The target is a NIL domain-containing protein from Actinomycetota.

Target sequence: MTTSQRLFVSFPEALVDRPMVYEIIKRFDVIPSIRRANVEEHSGWTILEISGEAQSIADSIAYLEELGCTVNQMEGDVLQG

Starting antibody Fv, with VH and VL each numbered sequentially: VH: EVQLVESGGGVVQPGRSLRLSCAASGFTISSAHMHWVRQAPGKGPEWVAVIYLIPGDTHSADSVKGRFTISRDNSFNTLYLQMNSLGPEDTAVYYCARDKPRTGGRTRGNALDFWGQGTLVTVSS VL: QSVLTQPPSVSGAPGQRVTISCTGSSSNDLRYVPVHWYQQLPGRAPKLLIFDNNKRPSGVPDRFSGSKSGTSASLAITGLQTEDEAYYYCQSLDYNKHHLVFGGGTKVTVL

Nothing here has been tested at the bench, so all structures and effects on binding are a model's predictions.

In the first trial, introducing VH L53G and VH R108G is predicted to improve binding. VH Leu53, in CDR-H2, gives up its packing on target Glu66. In CDR-H3, VH Arg108 lay against target Glu65 and hydrogen-bonded to it through the backbone, whereas the glycine makes backbone hydrogen bonds to target Val71 and Asn72. Glycine may let the loop settle against that strand, though neither mutation is tested alone. This variant becomes the incumbent, the design to beat.

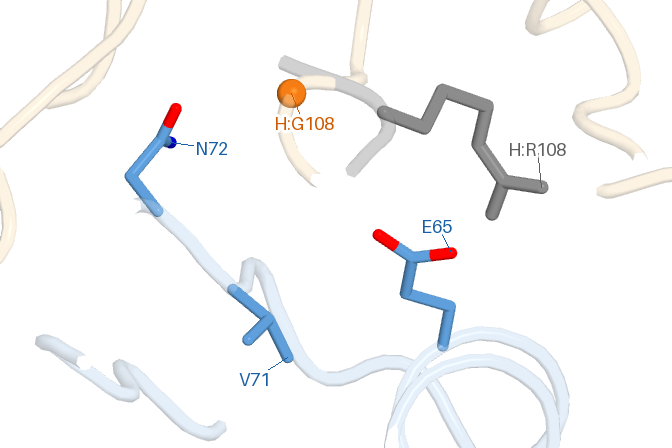
VH R108G with target Glu65, Val71 and Asn72, showing the old side chain in gray, the new in orange and target residues in blue. Dashes in these pictures mark polar contacts in a single prediction; the text counts only contacts that most of the models share.

The VH Y52T, VH T107L variant is predicted to bind more weakly than the incumbent. VH Tyr52 rests on target Pro12 and Gly68, and the shorter threonine only grazes the stretch from Glu66 to Gly68. VH Thr107 fits against target Ile61, Val71 and Asn72, while leucine merely brushes Glu65. Both positions lose packing, so either could be responsible.

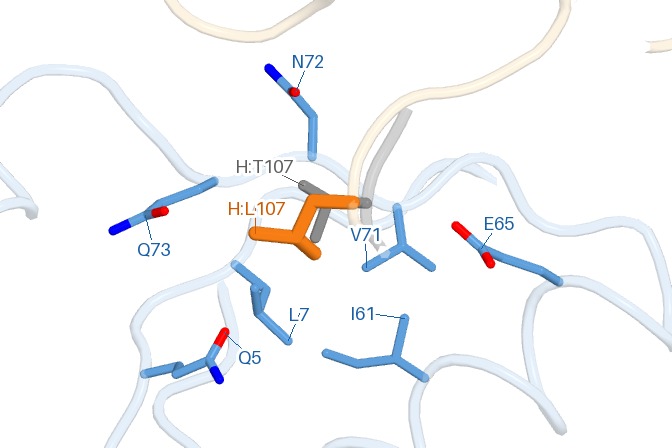
VH T107L with target Ile61, Glu65, Val71, Asn72 and nearby residues.

Relative to the incumbent, VL H98F makes the predicted interaction far weaker. This CDR-L3 histidine lies along target Ser10, Phe11, Pro12 and Cys69, hydrogen-bonding to Ser10 and the Gly68 backbone. Phenylalanine covers much the same surface but cannot form those bonds. Since this is a lone mutation, I infer that the site needs the ring's polar nitrogens as well as its shape.

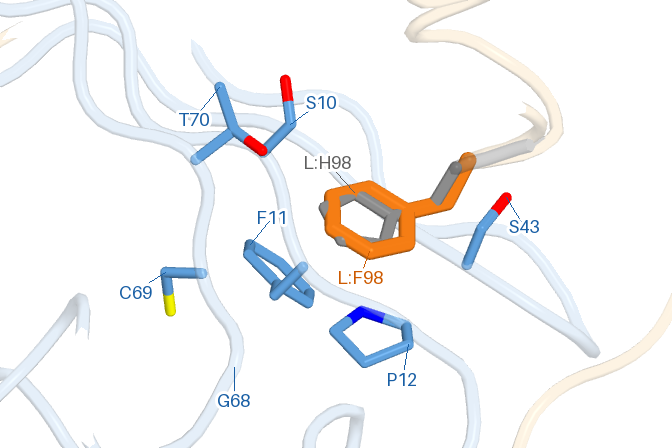
VL H98F with target Ser10, Phe11, Pro12, Gly68, Cys69 and nearby residues.

For the binder carrying VL P34Q, the modelled association is on par with the incumbent's. In CDR-L1, the proline's packing on target Asn72 is exchanged for a hydrogen bond to the same residue. The two contacts seem to be worth about the same, and the proline stays.

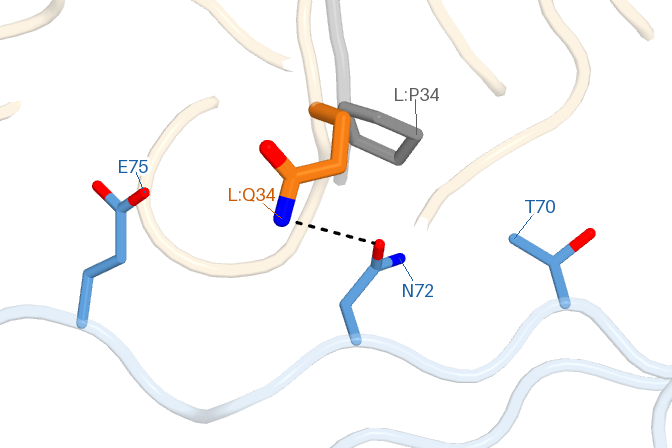
VL P34Q with target Thr70, Asn72 and Glu75.

Introduced together, VL Y32E and VL L93G are expected to impair binding severely. VL Tyr32 packs on target Phe8 and Met74, and VL Leu93 on target Thr70. The variant cannot be placed on the target with confidence, so its contacts are unknown. Putting a charge beside hydrophobic residues and removing a packing side chain are both plausible causes.

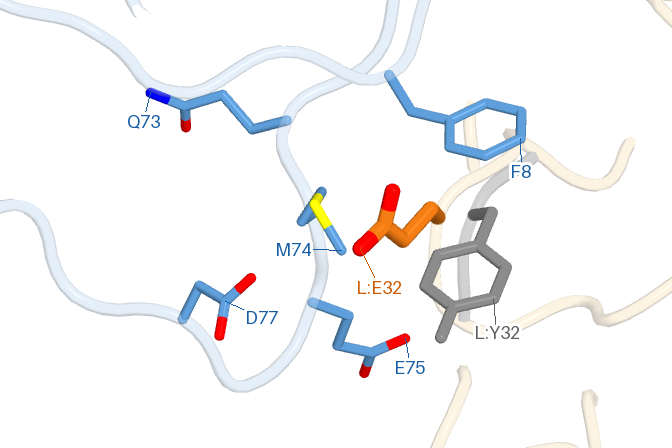
VL Y32E, laid onto the earlier design's pose, with target Phe8, Met74 and nearby residues.

The VH T107Q, VL L93R variant is expected to bind far more weakly than the incumbent. Again no reliable pose emerges. Longer, polar side chains may fit poorly where VH Thr107 meets target Ile61, Val71 and Asn72 and where VL Leu93 meets target Thr70. This trial and the previous one both replace VL Leu93, which is suggestive but does not isolate it.

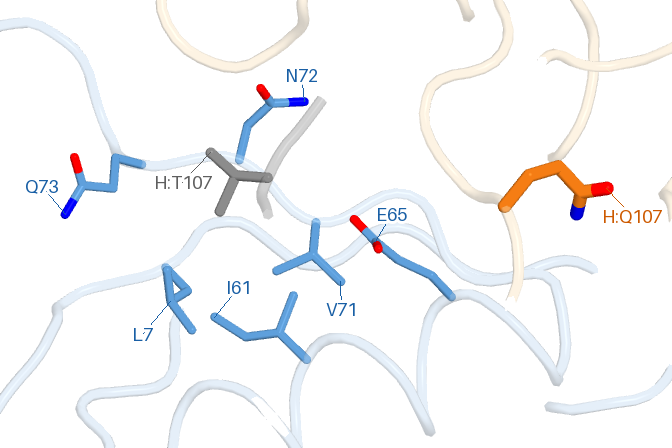
VH T107Q, laid onto the earlier design's pose, with target Ile61, Val71, Asn72 and nearby residues.

Relative to the incumbent, the combination of VH G53L, VH I54L, VH D57Y and VL P34K makes the predicted interaction stronger. VH positions 53 and 54 had no persistent contact, and now each leucine packs on target Glu66 and pairs with it backbone to backbone. VH Asp57 touched only target Ala14, but tyrosine spreads over Ala14, Leu15 and Arg18 and hydrogen-bonds to the arginine. VL Lys34 packs on target Asn72 as proline did. The broader CDR-H2 footprint is the likeliest explanation, though credit cannot be divided. All four mutations are carried forward, restoring the original VH Leu53.

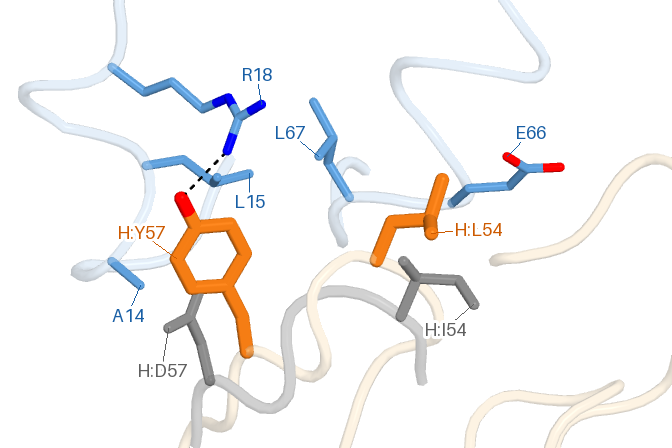
VH D57Y and VH I54L with target Ala14, Leu15, Arg18, Glu66 and Leu67.

For the binder carrying VH D99Q, VH N110T, VL K34Q and VL Y95F, the modelled association is strongly disfavored. VH position 99 has no lasting target contact with either residue. VH Asn110 hydrogen-bonds to target Thr70, which threonine hardly reaches. VL Gln34 again hydrogen-bonds to target Asn72, and VL Phe95 keeps the tyrosine's packing on target Phe8 and Trp45 and its backbone bond to Ser10. The clearest local loss is at VH position 110, although the CDR-H2 backbone pairing with target Glu66 also disappears.

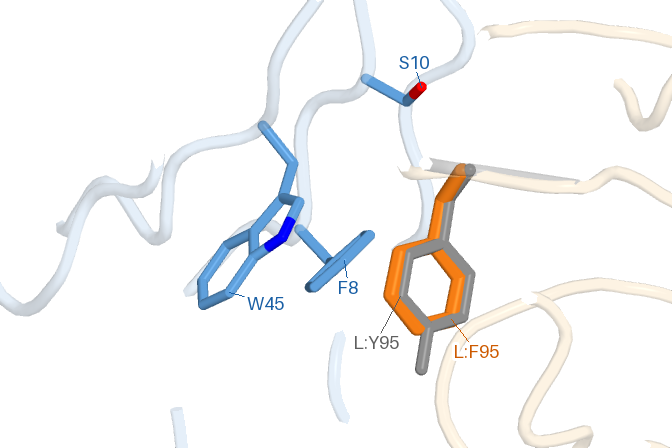
VL Y95F with target Phe8, Ser10 and Trp45.

Introducing VH G108T and VL N96G is predicted to impair binding. VH Gly108 by now only skims target Cys69 and Thr70, and threonine is equally marginal beside Glu65 and Val71. VL Gly96 keeps the asparagine's backbone hydrogen bond to target Ser43. These contacts explain little, but the backbone bonds from VL Tyr95 to target Ser10 and from VH Leu53 to target Glu66 are lost, so the loops may have shifted.

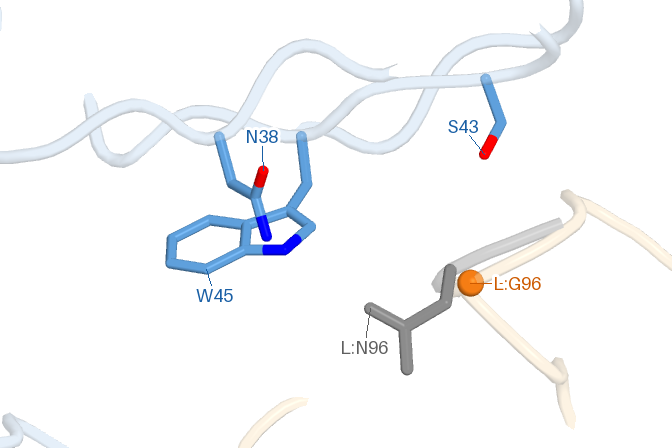
VL N96G with target Asn38, Ser43 and Trp45.

The variant with VH I29V, VH N110T, VL K34P and VL Y95F is predicted to bind far more weakly than the incumbent. VH position 29 stays off the target, VL Pro34 packs on target Asn72 as before, and VL Phe95 preserves the tyrosine's contacts. VH Thr110 again fails to hydrogen-bond to target Thr70. That makes it my main suspect, but VH N110T and VL Y95F occur only together, so the missing tyrosine hydroxyl could also matter.

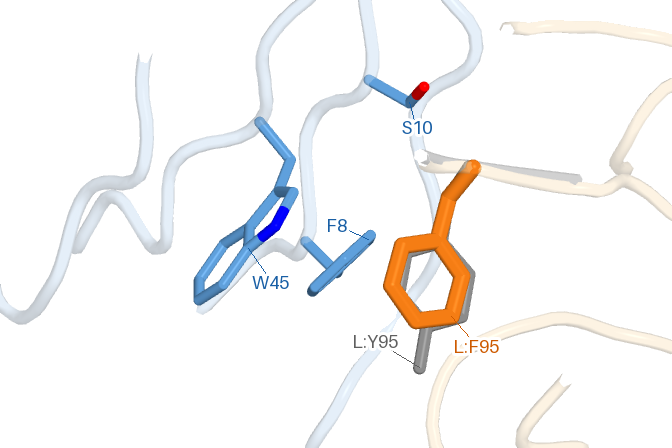
VL Y95F with target Phe8, Ser10 and Trp45.

Relative to the incumbent, VH T58Y with VL Y32E makes the predicted interaction much weaker. Neither residue at VH position 58 engages the target steadily. VL Glu32 retains contact with target Phe8 and a backbone hydrogen bond to Asn72, but loses Met74, and the CDR-H2 backbone pairing with target Glu66 goes too. Both variants with this glutamate fare badly, consistent with a patch that prefers an aromatic ring, though each carries another mutation.

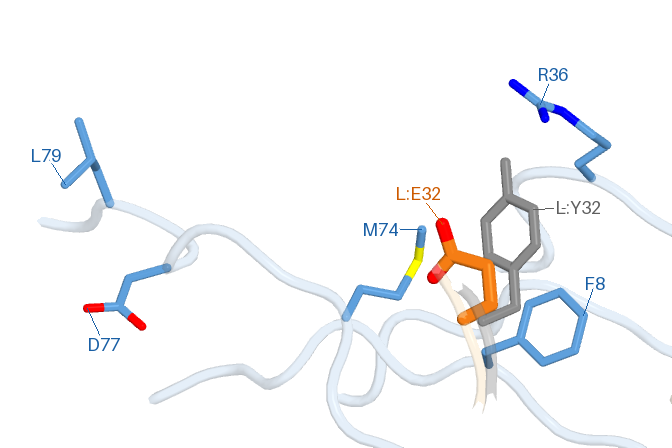
VL Y32E with target Phe8, Met74 and nearby residues.

For the binder carrying VH H59R, the modelled association is strongly disfavored. Arginine keeps the histidine's packing on target Pro12 and adds a salt bridge to Glu13 and a hydrogen bond to the His42 backbone. Elsewhere, however, VH Tyr52 leaves target Leu67, VL His98 leaves target Thr70, and VH Leu53 loses its backbone bond. The long side chain may gain its polar contacts by disturbing the surrounding fit.

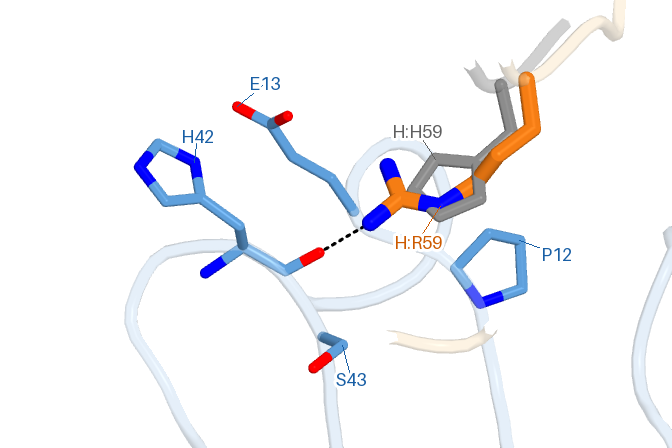
VH H59R with target Pro12, Glu13, His42 and Ser43.

When introduced into this binder, VH P55D is predicted to improve binding. The proline is only loosely in touch with target Arg18 and Leu67, whereas aspartate forms a salt bridge with the first and packs on the second. VH Leu54 also reaches target Tyr63, and VL Asn96 hydrogen-bonds to target Trp45. Charge pairing at a poorly used position probably explains the gain. The VH Leu53 backbone bond is lost here too, so it appears dispensable. This variant becomes the incumbent.

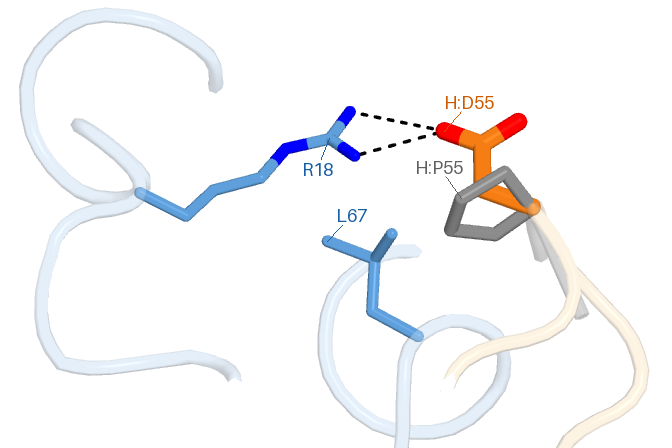
VH P55D with target Arg18 and Leu67.

The VH Y52V, VH G108N variant is expected to bind far more weakly than the incumbent. Valine keeps contact with target Leu67 and Gly68 but, like threonine earlier, misses Pro12. VH Asn108 packs on target Glu65 and makes a backbone hydrogen bond to it, just as the starting arginine did. VH Tyr57 also comes away from target Leu67. Either the shorter reach at VH position 52 or the added bulk at 108 could be costly.

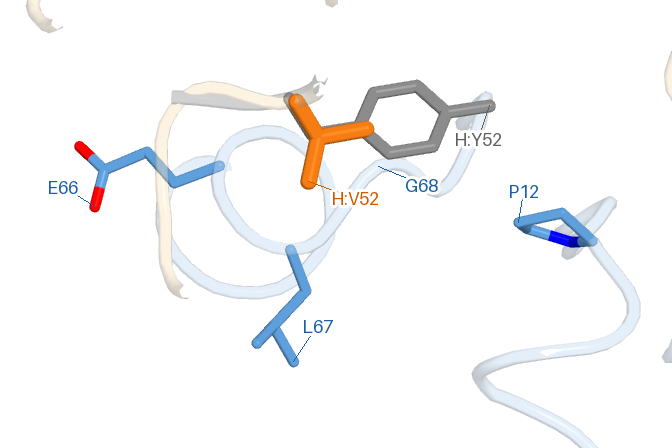
VH Y52V with target Pro12, Glu66, Leu67 and Gly68.

Relative to the incumbent, the combination of VH H33N, VH Y52H, VH Y57A and VH H59L makes the predicted interaction far weaker. In CDR-H1, VH His33 hydrogen-bonds to the target Glu65 backbone and packs on Glu66, and asparagine holds neither contact. VH His52 keeps target Pro12 and Gly68 but loses Leu67. VH Ala57 scarcely meets target Ala14, and VH Leu59 scarcely meets Pro12. Contact thins at every mutated position, so no single one can be blamed.

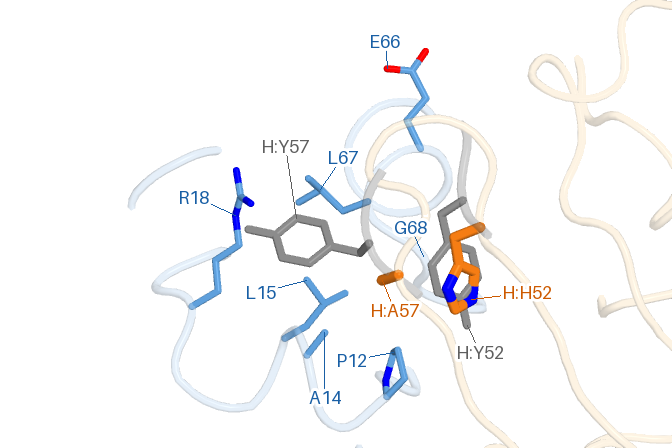
VH Y52H and VH Y57A with target Pro12, Ala14, Leu15, Arg18, Leu67 and nearby residues.

The best design is therefore the one from the VH P55D trial. It differs from the start by VH I54L, P55D, D57Y and R108G and by VL P34K, and it is predicted to bind far better, with a confidently modelled interface.

Final sequence: VH: EVQLVESGGGVVQPGRSLRLSCAASGFTISSAHMHWVRQAPGKGPEWVAVIYLLDGYTHSADSVKGRFTISRDNSFNTLYLQMNSLGPEDTAVYYCARDKPRTGGRTGGNALDFWGQGTLVTVSS VL: QSVLTQPPSVSGAPGQRVTISCTGSSSNDLRYVKVHWYQQLPGRAPKLLIFDNNKRPSGVPDRFSGSKSGTSASLAITGLQTEDEAYYYCQSLDYNKHHLVFGGGTKVTVL

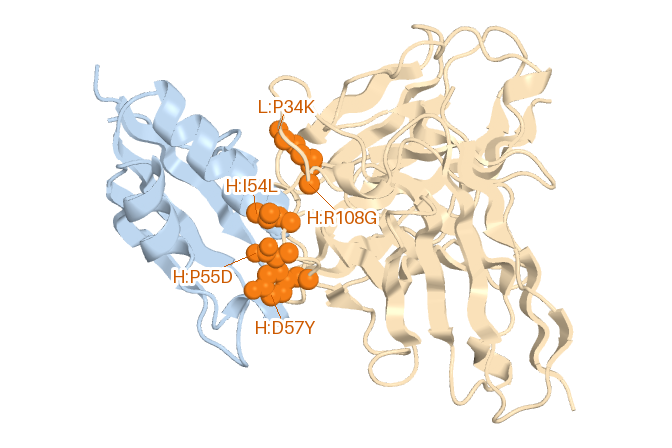
The whole final complex, with the target pale blue, the binder pale orange and side chains that differ from the start as orange spheres.

Against this target, the predictions favor a CDR-H2 that covers the surface from Pro12 to Arg18 and the helix end at Glu66 and Leu67. That means tyrosines at VH 52 and 57, leucines at VH 53 and 54, and aspartate at VH 55 facing target Arg18. They also favor compact polar rings at VL His98, which hydrogen-bonds to target Ser10 and Gly68, and at VH His59, against target Pro12. Single mutations support VH Asp55 and these histidines most directly.

On less direct evidence, the predictions favor keeping VL Tyr32 and Tyr95 around target Phe8, VL Leu93 and VH Asn110 on target Thr70, VH His33 at target Glu65 and Glu66, and the small VH Thr107 and Gly108. VL position 34 seems tolerant. The changes to avoid are those that shrink the aromatic contacts, remove the hydrogen bonding of VL His98, put an acid beside target Phe8, or gain a salt bridge at the expense of neighboring packing.